# Round-by-round redesign of a helical minibinder against a DUF3718 domain protein

The target is a DUF3718 domain-containing protein from Gammaproteobacteria, a family whose function is not established.

Target sequence: MIKPIMGMMFLSATSVVNATEHDRMTRYCTAHADMTSTVFGLRKVEGVSLASFISQVEASGKNLNSNTRYFFTHAYNVPIKYSKKQVFDSAYELCFSSYDSLVAKK

The starting binder is a 91-residue helical minibinder.

Starting design: MSREEYIEELKEVLRKVFKILNEEDAEEEFVRLIEFGSEGMSDDELRIAAEYFKRELKKGTKESAREILMVLAVTFIGFWLDLIDRFGRRR

Structure prediction before any mutation:
Amino acid sequence: MIKPIMGMMFLSATSVVNATEHDRMTRYCTAHADMTSTVFGLRKVEGVSLASFISQVEASGKNLNSNTRYFFTHAYNVPIKYSKKQVFDSAYELCFSSYDSLVAKK
Amino acid sequence: MSREEYIEELKEVLRKVFKILNEEDAEEEFVRLIEFGSEGMSDDELRIAAEYFKRELKKGTKESAREILMVLAVTFIGFWLDLIDRFGRRR
Repeated sequence: MIKPIMGMMFLSATSVVNATEHDRMTRYCTAHADMTSTVFGLRKVEGVSLASFISQVEASGKNLNSNTRYFFTHAYNVPIKYSKKQVFDSAYELCFSSYDSLVAKK
Repeated sequence: MSREEYIEELKEVLRKVFKILNEEDAEEEFVRLIEFGSEGMSDDELRIAAEYFKRELKKGTKESAREILMVLAVTFIGFWLDLIDRFGRRR
């Protein structure tokens, strides 16, 4: 089995909102909402528990931070009958309303 | 082979997986996972992933297809998360 632990290099943004920061916030929250809806899709296809999914991600060498767990938990807490769009929209709203707190963490 | 070709190979793997499973709900989300997660991956990492999943796809069973989805999700979510977290750190 492959457990790719890979390097990643990008500079981060400040928490102060302006036109450029709004663009970064939009990209950040879109990415999280897309990821949350992907995890929701996995929940439906495989029937995999949240604990099992997190365990496998950590076994691959990733240490999930609290932000990630927050969004993964959201994907598993929404009603299973939600459409993909409903999951995306709710996760985006959650991200947007919490953005300063999410990006302030180390 | 170029990284764009490896990304297309991964998308083709995904397409075939959902065909084997006869399920249509999540394919678009997994395509997005590949697209965004790959931005956090080197060319070598993409090559290794594409080669691994193509090899696993040859088994052709629903069990192997579901395993591919899980390992793919774990792999690309990890890289996607690393990329996302950088947006919020410093400038």

Two binder helices do most of the work. On helix 2, E29 lay over the target's T38 and K84 and formed a salt bridge with K84. F30 sat on target L42, L33 on T38, and R32 and D25 paired with target D34 and K44. Helix 4 supplied a longer, mostly nonpolar stripe: M70, V74 and I77 around target F53, Q56 and V57, then W80, L81 and I84 around M35, and F87 against Y28. D82 formed a salt bridge with target K62, and the C-terminal tail ended near target R24.

Every effect on binding described here was computed, as were the structures: both come from a structure prediction model and its scoring of the interface, not from experiment. Each round mutated the current lead, meaning the best design so far.

1. The first mutation was R89A, in the loop after helix 4. R89 had made no steady contact with the target. The predicted affinity was essentially unchanged, and the starting design remained the current lead. The binder shifted in its pose, and A89 made a backbone hydrogen bond to target R24, while R66 lost its packing on E46 and F87 its packing on Y28. With no side-chain contact to lose at 89, a small effect is perhaps unsurprising.

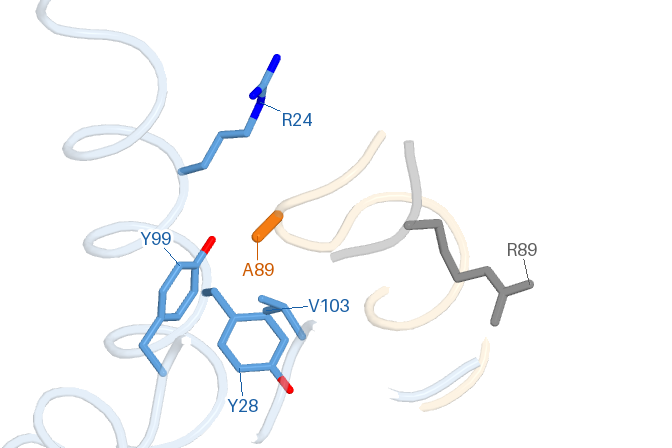
Close-up of R89A, with the old binder laid onto the new pose: old side chain gray, new one orange, and target residues R24, Y28, Y99 and V103 blue. The close-ups each come from a single predicted structure, whose polar contacts are dashed; the text counts only contacts that most of the models share.

2. L81I came next, on helix 4, where L81 had packed against target M35 and T68. The modelled interface improved, and L81I was carried forward in the new current lead. I81 kept T68 and exchanged M35 for L64, the pose shifted again, and M70 gained packing on E46. Leucine and isoleucine are close in size and polarity, so the contacts alone do not clearly explain the gain.

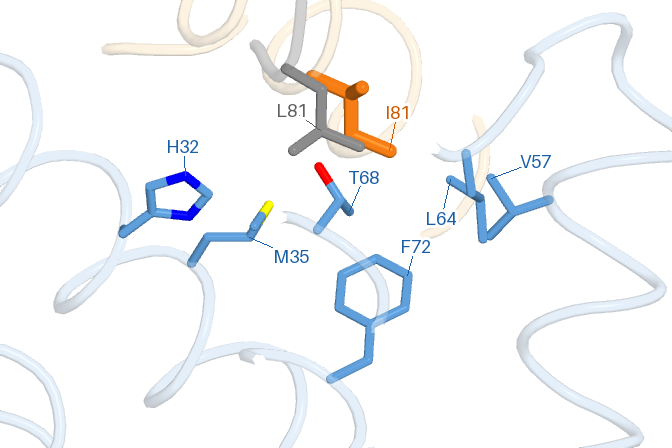
Close-up of L81I with target residues H32, M35, V57, L64, T68 and F72.

3. V74S altered the middle of helix 4, where V74 had packed on target F53, Q56 and V57. By the model, the variant was less likely to bind, and the current lead stayed as it was. S74 still met Q56 and V57 but no longer F53, and M70 lost its packing on L42 and E46. A smaller, polar side chain probably fills this largely nonpolar spot less well.

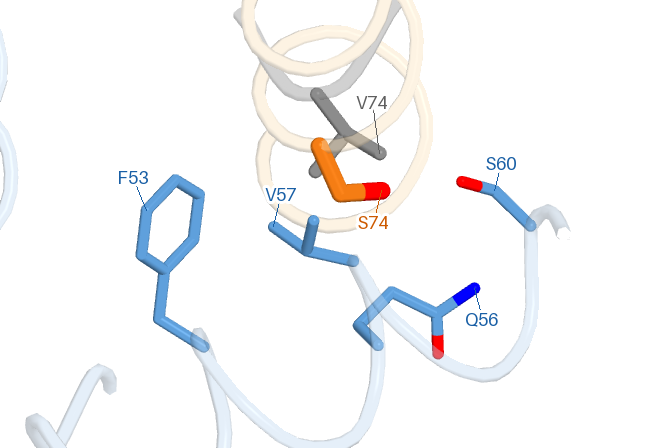
Close-up of V74S with target residues F53, Q56, V57 and S60.

4. D82P removed an acidic residue of helix 4 that had packed on target K62 and formed a salt bridge with it. The predicted affinity barely moved, so D82 was kept. P82 made no steady contact with the target. Elsewhere, R90 picked up a salt bridge with target E21, which may have offset the loss.

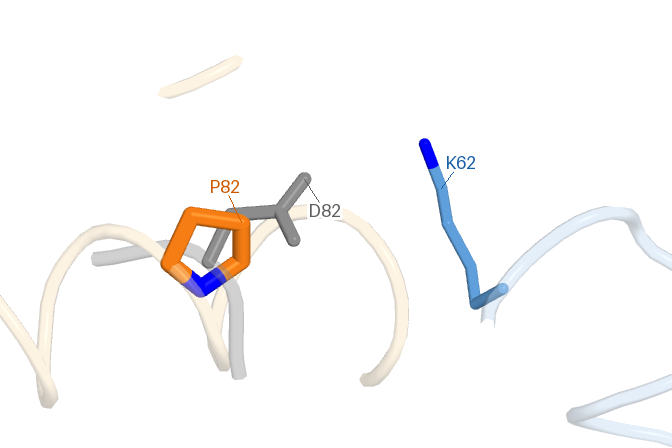
Close-up of D82P with target residue K62.

5. F87I was made near the end of helix 4. In the current lead, F87 had only light contact with target R24 and R27. Predicted affinity was higher, and I87 became part of the current lead. The isoleucine packed on R27 and Y28, W80 exchanged A31 for T38, and R90 formed a salt bridge with E21. The smaller nonpolar side chain probably settled more closely against the target here.

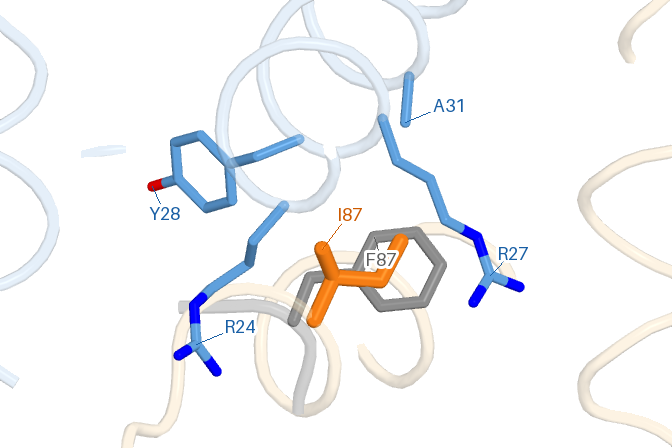
Close-up of F87I with target residues R24, R27, Y28 and A31.

6. W80N and I87D were introduced together on helix 4. W80 had packed on target D34, M35 and T38, and I87 on R27 and Y28. The modelled interface deteriorated badly, and both mutations were dropped. N80 kept only a slight touch on M35, and D87 only a slight one on R24. Two nonpolar contacts had given way to polar or charged side chains, a likely cause, though the pair cannot be separated.

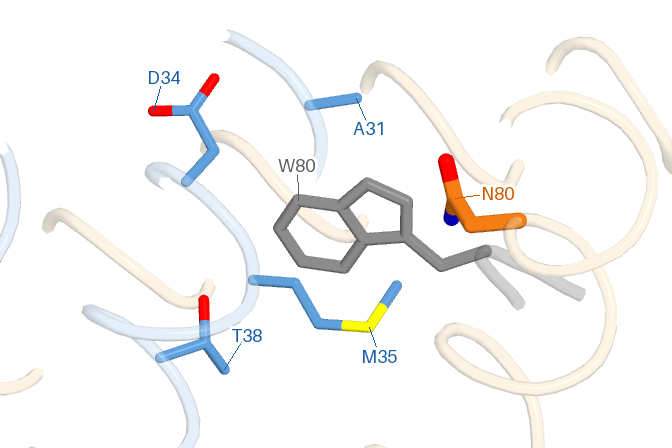
Close-up of W80N with target residues A31, D34, M35 and T38.

7. F18Y and A73I paired a helix 1 residue that packed on target V45 with a helix 4 residue that packed on L42. The double mutant was predicted to bind less well, and the current lead was retained. Y18 lost its steady contact with the target, while I73 still packed on L42. Helix 2 also lost a backbone hydrogen bond, from E29 to T38. The added polarity of tyrosine may have disfavored the V45 contact, but the contacts do not settle which mutation did the harm.

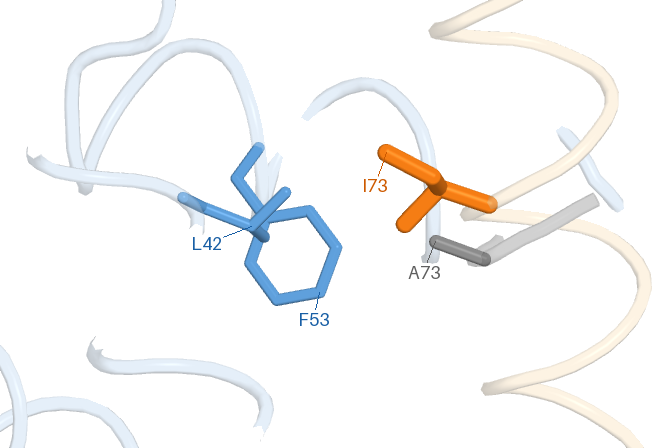
Close-up of A73I with target residues L42 and F53.

8. Four mutations were combined: F30I, M70I, W80H and D85P. F30 had packed on target T38, G41 and L42; M70 on E46, V48 and Q56; W80 on D34, M35 and T38; and D85 had hydrogen-bonded to N65. This variant was far less likely to bind, by the model, and none of the four was kept. The model could not place the binder with confidence, so there are no new contacts to interpret. Proline tends to disrupt helices, which makes D85P one suspect among four.

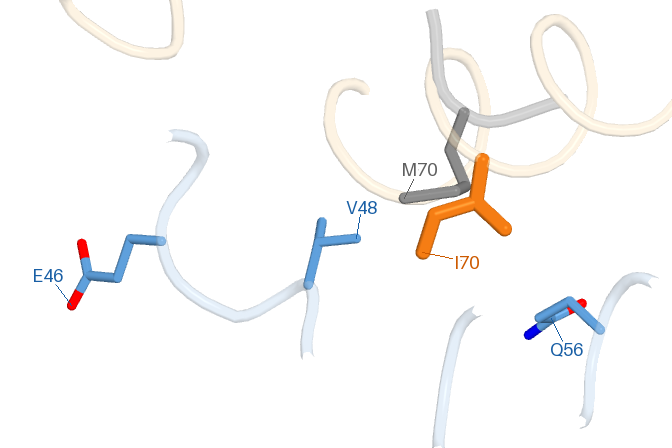
Close-up of M70I with target residues E46, V48 and Q56.

9. Another foursome followed: F30H, E39G, L69D and D82E. F30 had packed on target T38, G41 and L42, and L69 on L42, V45 and E46. D82 held its salt bridge with K62, and E39 had no steady contact. Predicted affinity fell sharply, and the current lead was unchanged. Again no trustworthy placement emerged. L69D put a negative charge where a nonpolar residue had sat beside target E46, a plausible contributor that this round cannot isolate.

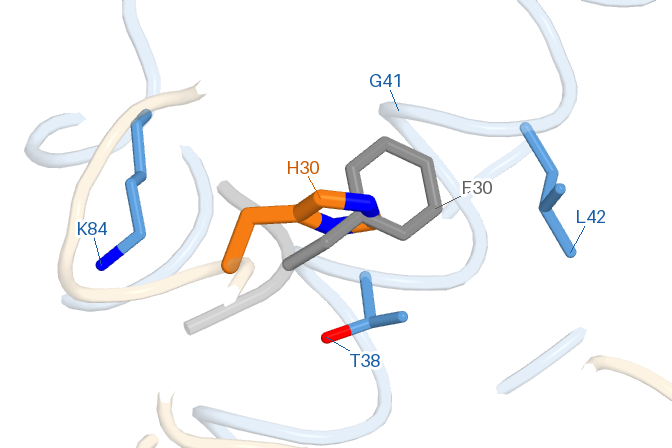
Close-up of F30H, with the variant laid onto the earlier design's pose, and target residues T38, G41, L42 and K84.

10. M70N and I77M both fell on helix 4. M70 had packed on target E46, V48 and Q56, and I77 on F53 and F72. The modelled interface improved, and both mutations entered the current lead. N70 just touched Q56, whereas M77 held F53 and F72 and added M35. E29 also shifted onto T38, G41 and L42. The longer methionine side chain may reach more of the nonpolar surface, but the two effects were never separated.

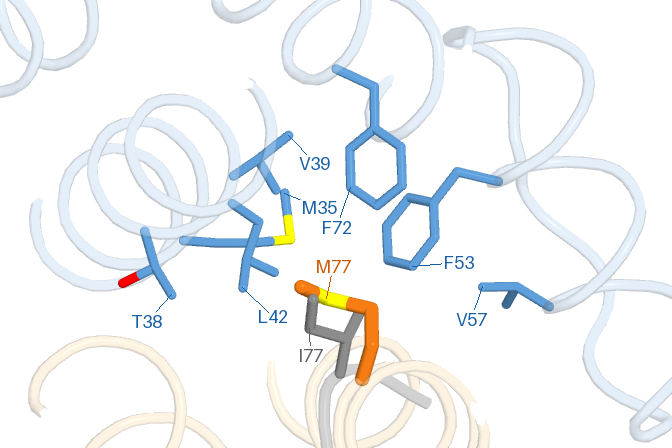
Close-up of I77M with target residues M35, T38, V39, L42, F53, V57 and F72.

11. E29V and F30Y changed neighbors on helix 2. E29 had packed on target T38, G41 and L42 while forming a salt bridge with K84, and F30 had packed on L42. The pair raised the predicted affinity and was carried forward. V29 kept G41 and L42 but gave up the salt bridge; Y30 stayed on L42 and added a hydrogen bond to E46. Valine probably suits the nonpolar L42 better than a charged residue does, and tyrosine keeps the aromatic ring while offering a polar group.

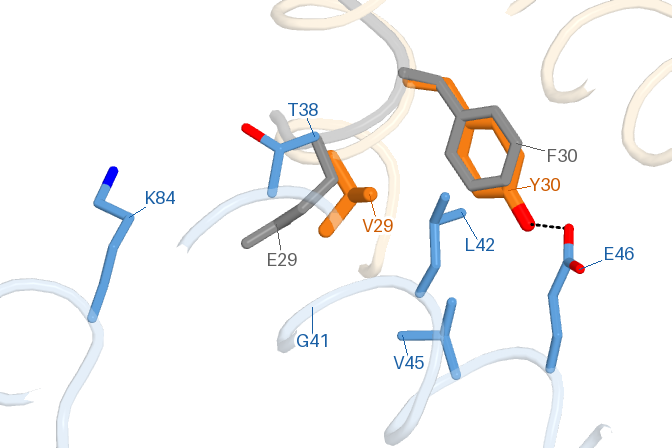
Close-up of E29V and F30Y with target residues T38, G41, L42, V45, E46 and K84.

12. I7V, A73V, G78A and R89S were made together. I7, on helix 1, had no steady contact with the target. A73, G78 and R89 each made only slight contact, with E46, K62 and N65 respectively. The new combination was more likely to bind, by the model, and became the current lead. V73 packed on L42 and Q56, A78 packed on K62, and S89 made a backbone hydrogen bond to R24; V7 still touched nothing steadily. The slightly larger nonpolar side chains at 73 and 78 probably filled space better, although the credit cannot be divided.

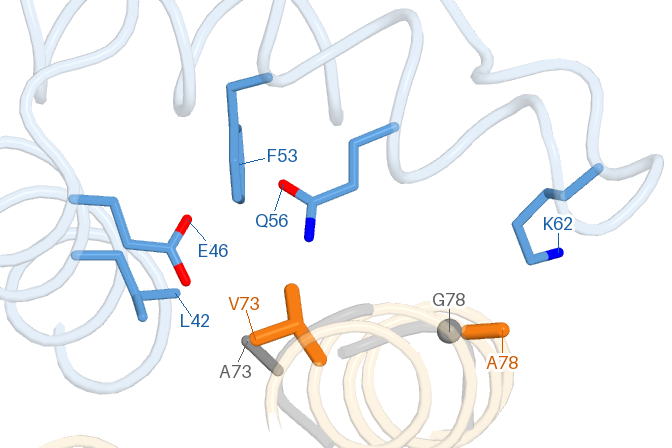
Close-up of A73V and G78A with target residues L42, E46, F53, Q56 and K62.

13. Y30M and G88M were tested together. Y30 had packed on target L42 and V45 and hydrogen-bonded to E46, while G88 had made a backbone hydrogen bond to R24. The modelled interface became much worse, and Y30 and G88 were retained. M30 kept only L42. M88 reached Y28, Y99, V103 and K106, but the backbone bond to R24 was gone. The loss of both hydrogen bonds may have outweighed the added packing.

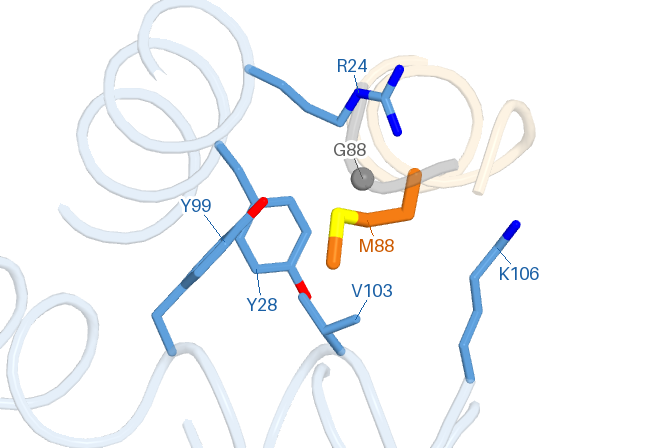
Close-up of G88M with target residues R24, Y28, Y99, V103 and K106.

14. R32L replaced a helix 2 arginine that formed a salt bridge with target D34, hydrogen-bonded to D34, S37 and T38, and sat near the like-charged K84. There was no meaningful change in predicted affinity, and the current lead stood. L32 only grazed T38 and K84. Removing the positive charge near K84 may have compensated for the lost polar contacts.

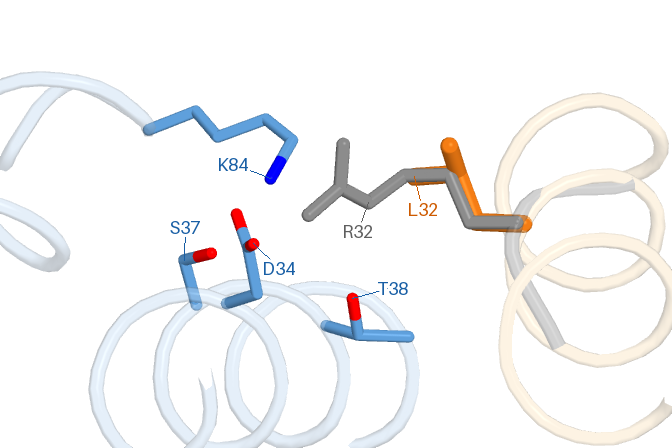
Close-up of R32L with target residues D34, S37, T38 and K84.

15. R32D was combined with A78Q. R32 had the same contacts as before, and A78 packed on target K62. The result was again level with the current lead, which was not replaced. D32 formed a salt bridge with K84, and Q78 packed on V57 and K62 and hydrogen-bonded to their backbones. L33, however, lost T38 and L42. New polar contacts probably balanced those losses.

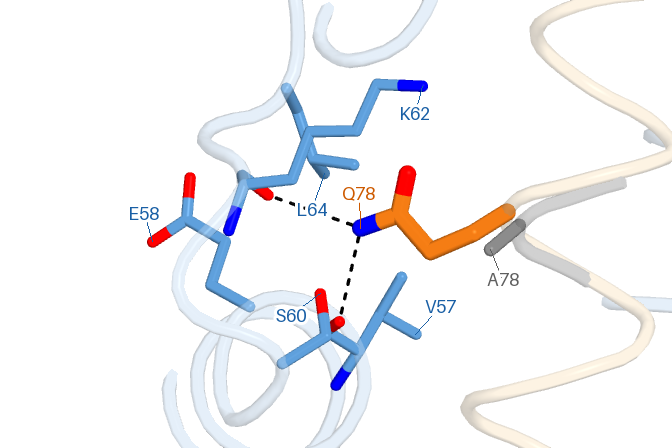
Close-up of A78Q with target residues V57, E58, S60, K62 and L64.

16. E28W and A78L changed one residue on each main helix. E28 had formed a salt bridge with target K84, and A78 had packed on K62. Predicted affinity held steady, and neither mutation was adopted. W28 packed on G41 and K84, and L78 on V57, while V74 lost S60 and I81 lost K62. The added nonpolar packing seems to have been offset by the lost contacts.

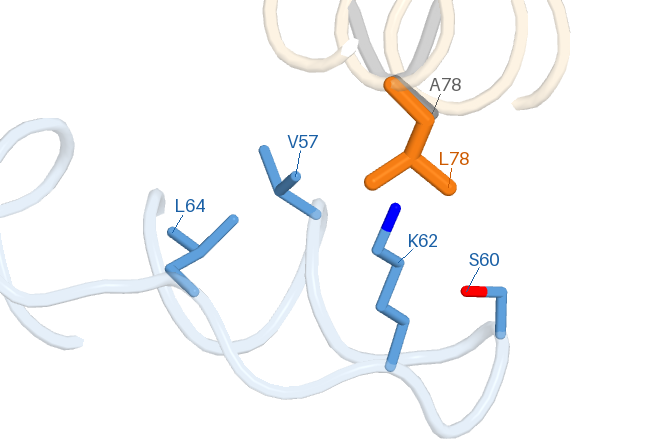
Close-up of A78L with target residues V57, S60, K62 and L64.

17. R90E reversed the charge of a tail residue that had sat close to target R24, like charge beside like. The model saw little difference, and R90 remained. E90 made a backbone hydrogen bond to R24 and a salt bridge with R27. The new charge pairing is sensible chemistry, but it may add little at this edge of the interface.

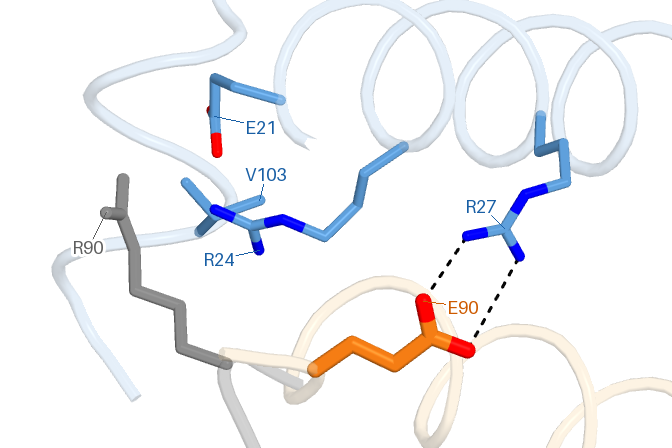
Close-up of R90E with target residues E21, R24, R27 and V103.

The best design overall was therefore the one from round 12, with a predicted affinity far higher than that of the starting binder.

Final design: MSREEYVEELKEVLRKVFKILNEEDAEEVYVRLIEFGSEGMSDDELRIAAEYFKRELKKGTKESAREILNVLVVTFMAFWIDLIDRIGSRR

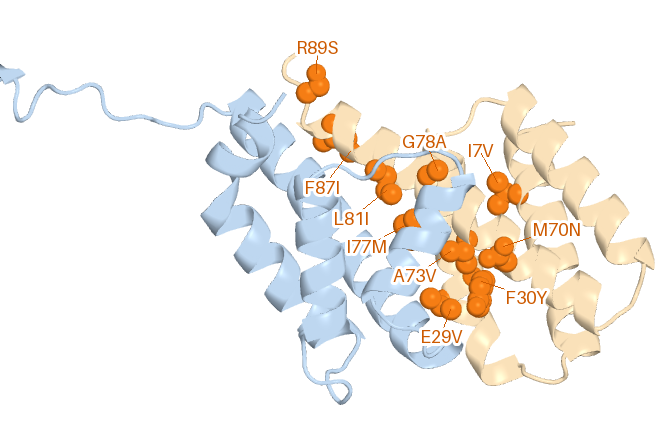
The whole final complex, with the target pale blue, the binder pale orange, and the side chains that differ from the start shown as orange spheres.

What this target wants, as far as the predictions go, is a binder with two cooperating helices. Helix 4 carries a nonpolar stripe. V74 should stay nonpolar, since serine alone weakened the modelled interface. Isoleucine was favored over leucine at 81 and over phenylalanine at 87. Position 77 accepted methionine, which in the final model met target M35, V39, V57 and F72. W80 is probably best left as a tryptophan: both variants that replaced it fared far worse, though always alongside other mutations. Position 70 tolerated asparagine in an improved pair, so it need not be nonpolar.

On helix 2, the predictions favor valine at 29 and tyrosine at 30, beside target L42 and E46, although these arrived together. Isoleucine, histidine and methionine at 30 all appeared in much weaker combinations, which suggests, without proving it, that an aromatic ring able to hydrogen-bond is useful there. At 73, valine came with a gain and isoleucine with a loss, both in combinations, so a modest nonpolar side chain is the cautious choice.

Other positions look permissive. R32 could be replaced by leucine with little predicted effect, and alanine at 78 gave way to glutamine or leucine in combinations that came out level. D82 survived replacement by proline, and R90 by glutamate. Salt bridges at this rim therefore seem to be optional extras.

The predictions advise against polar or charged residues within the nonpolar stripe, and advise caution with a bulky side chain at G88, where a backbone hydrogen bond reaches target R24. Sweeping changes to several contact residues at once are also best avoided: both foursomes that did this lost a confident placement and left little to learn from.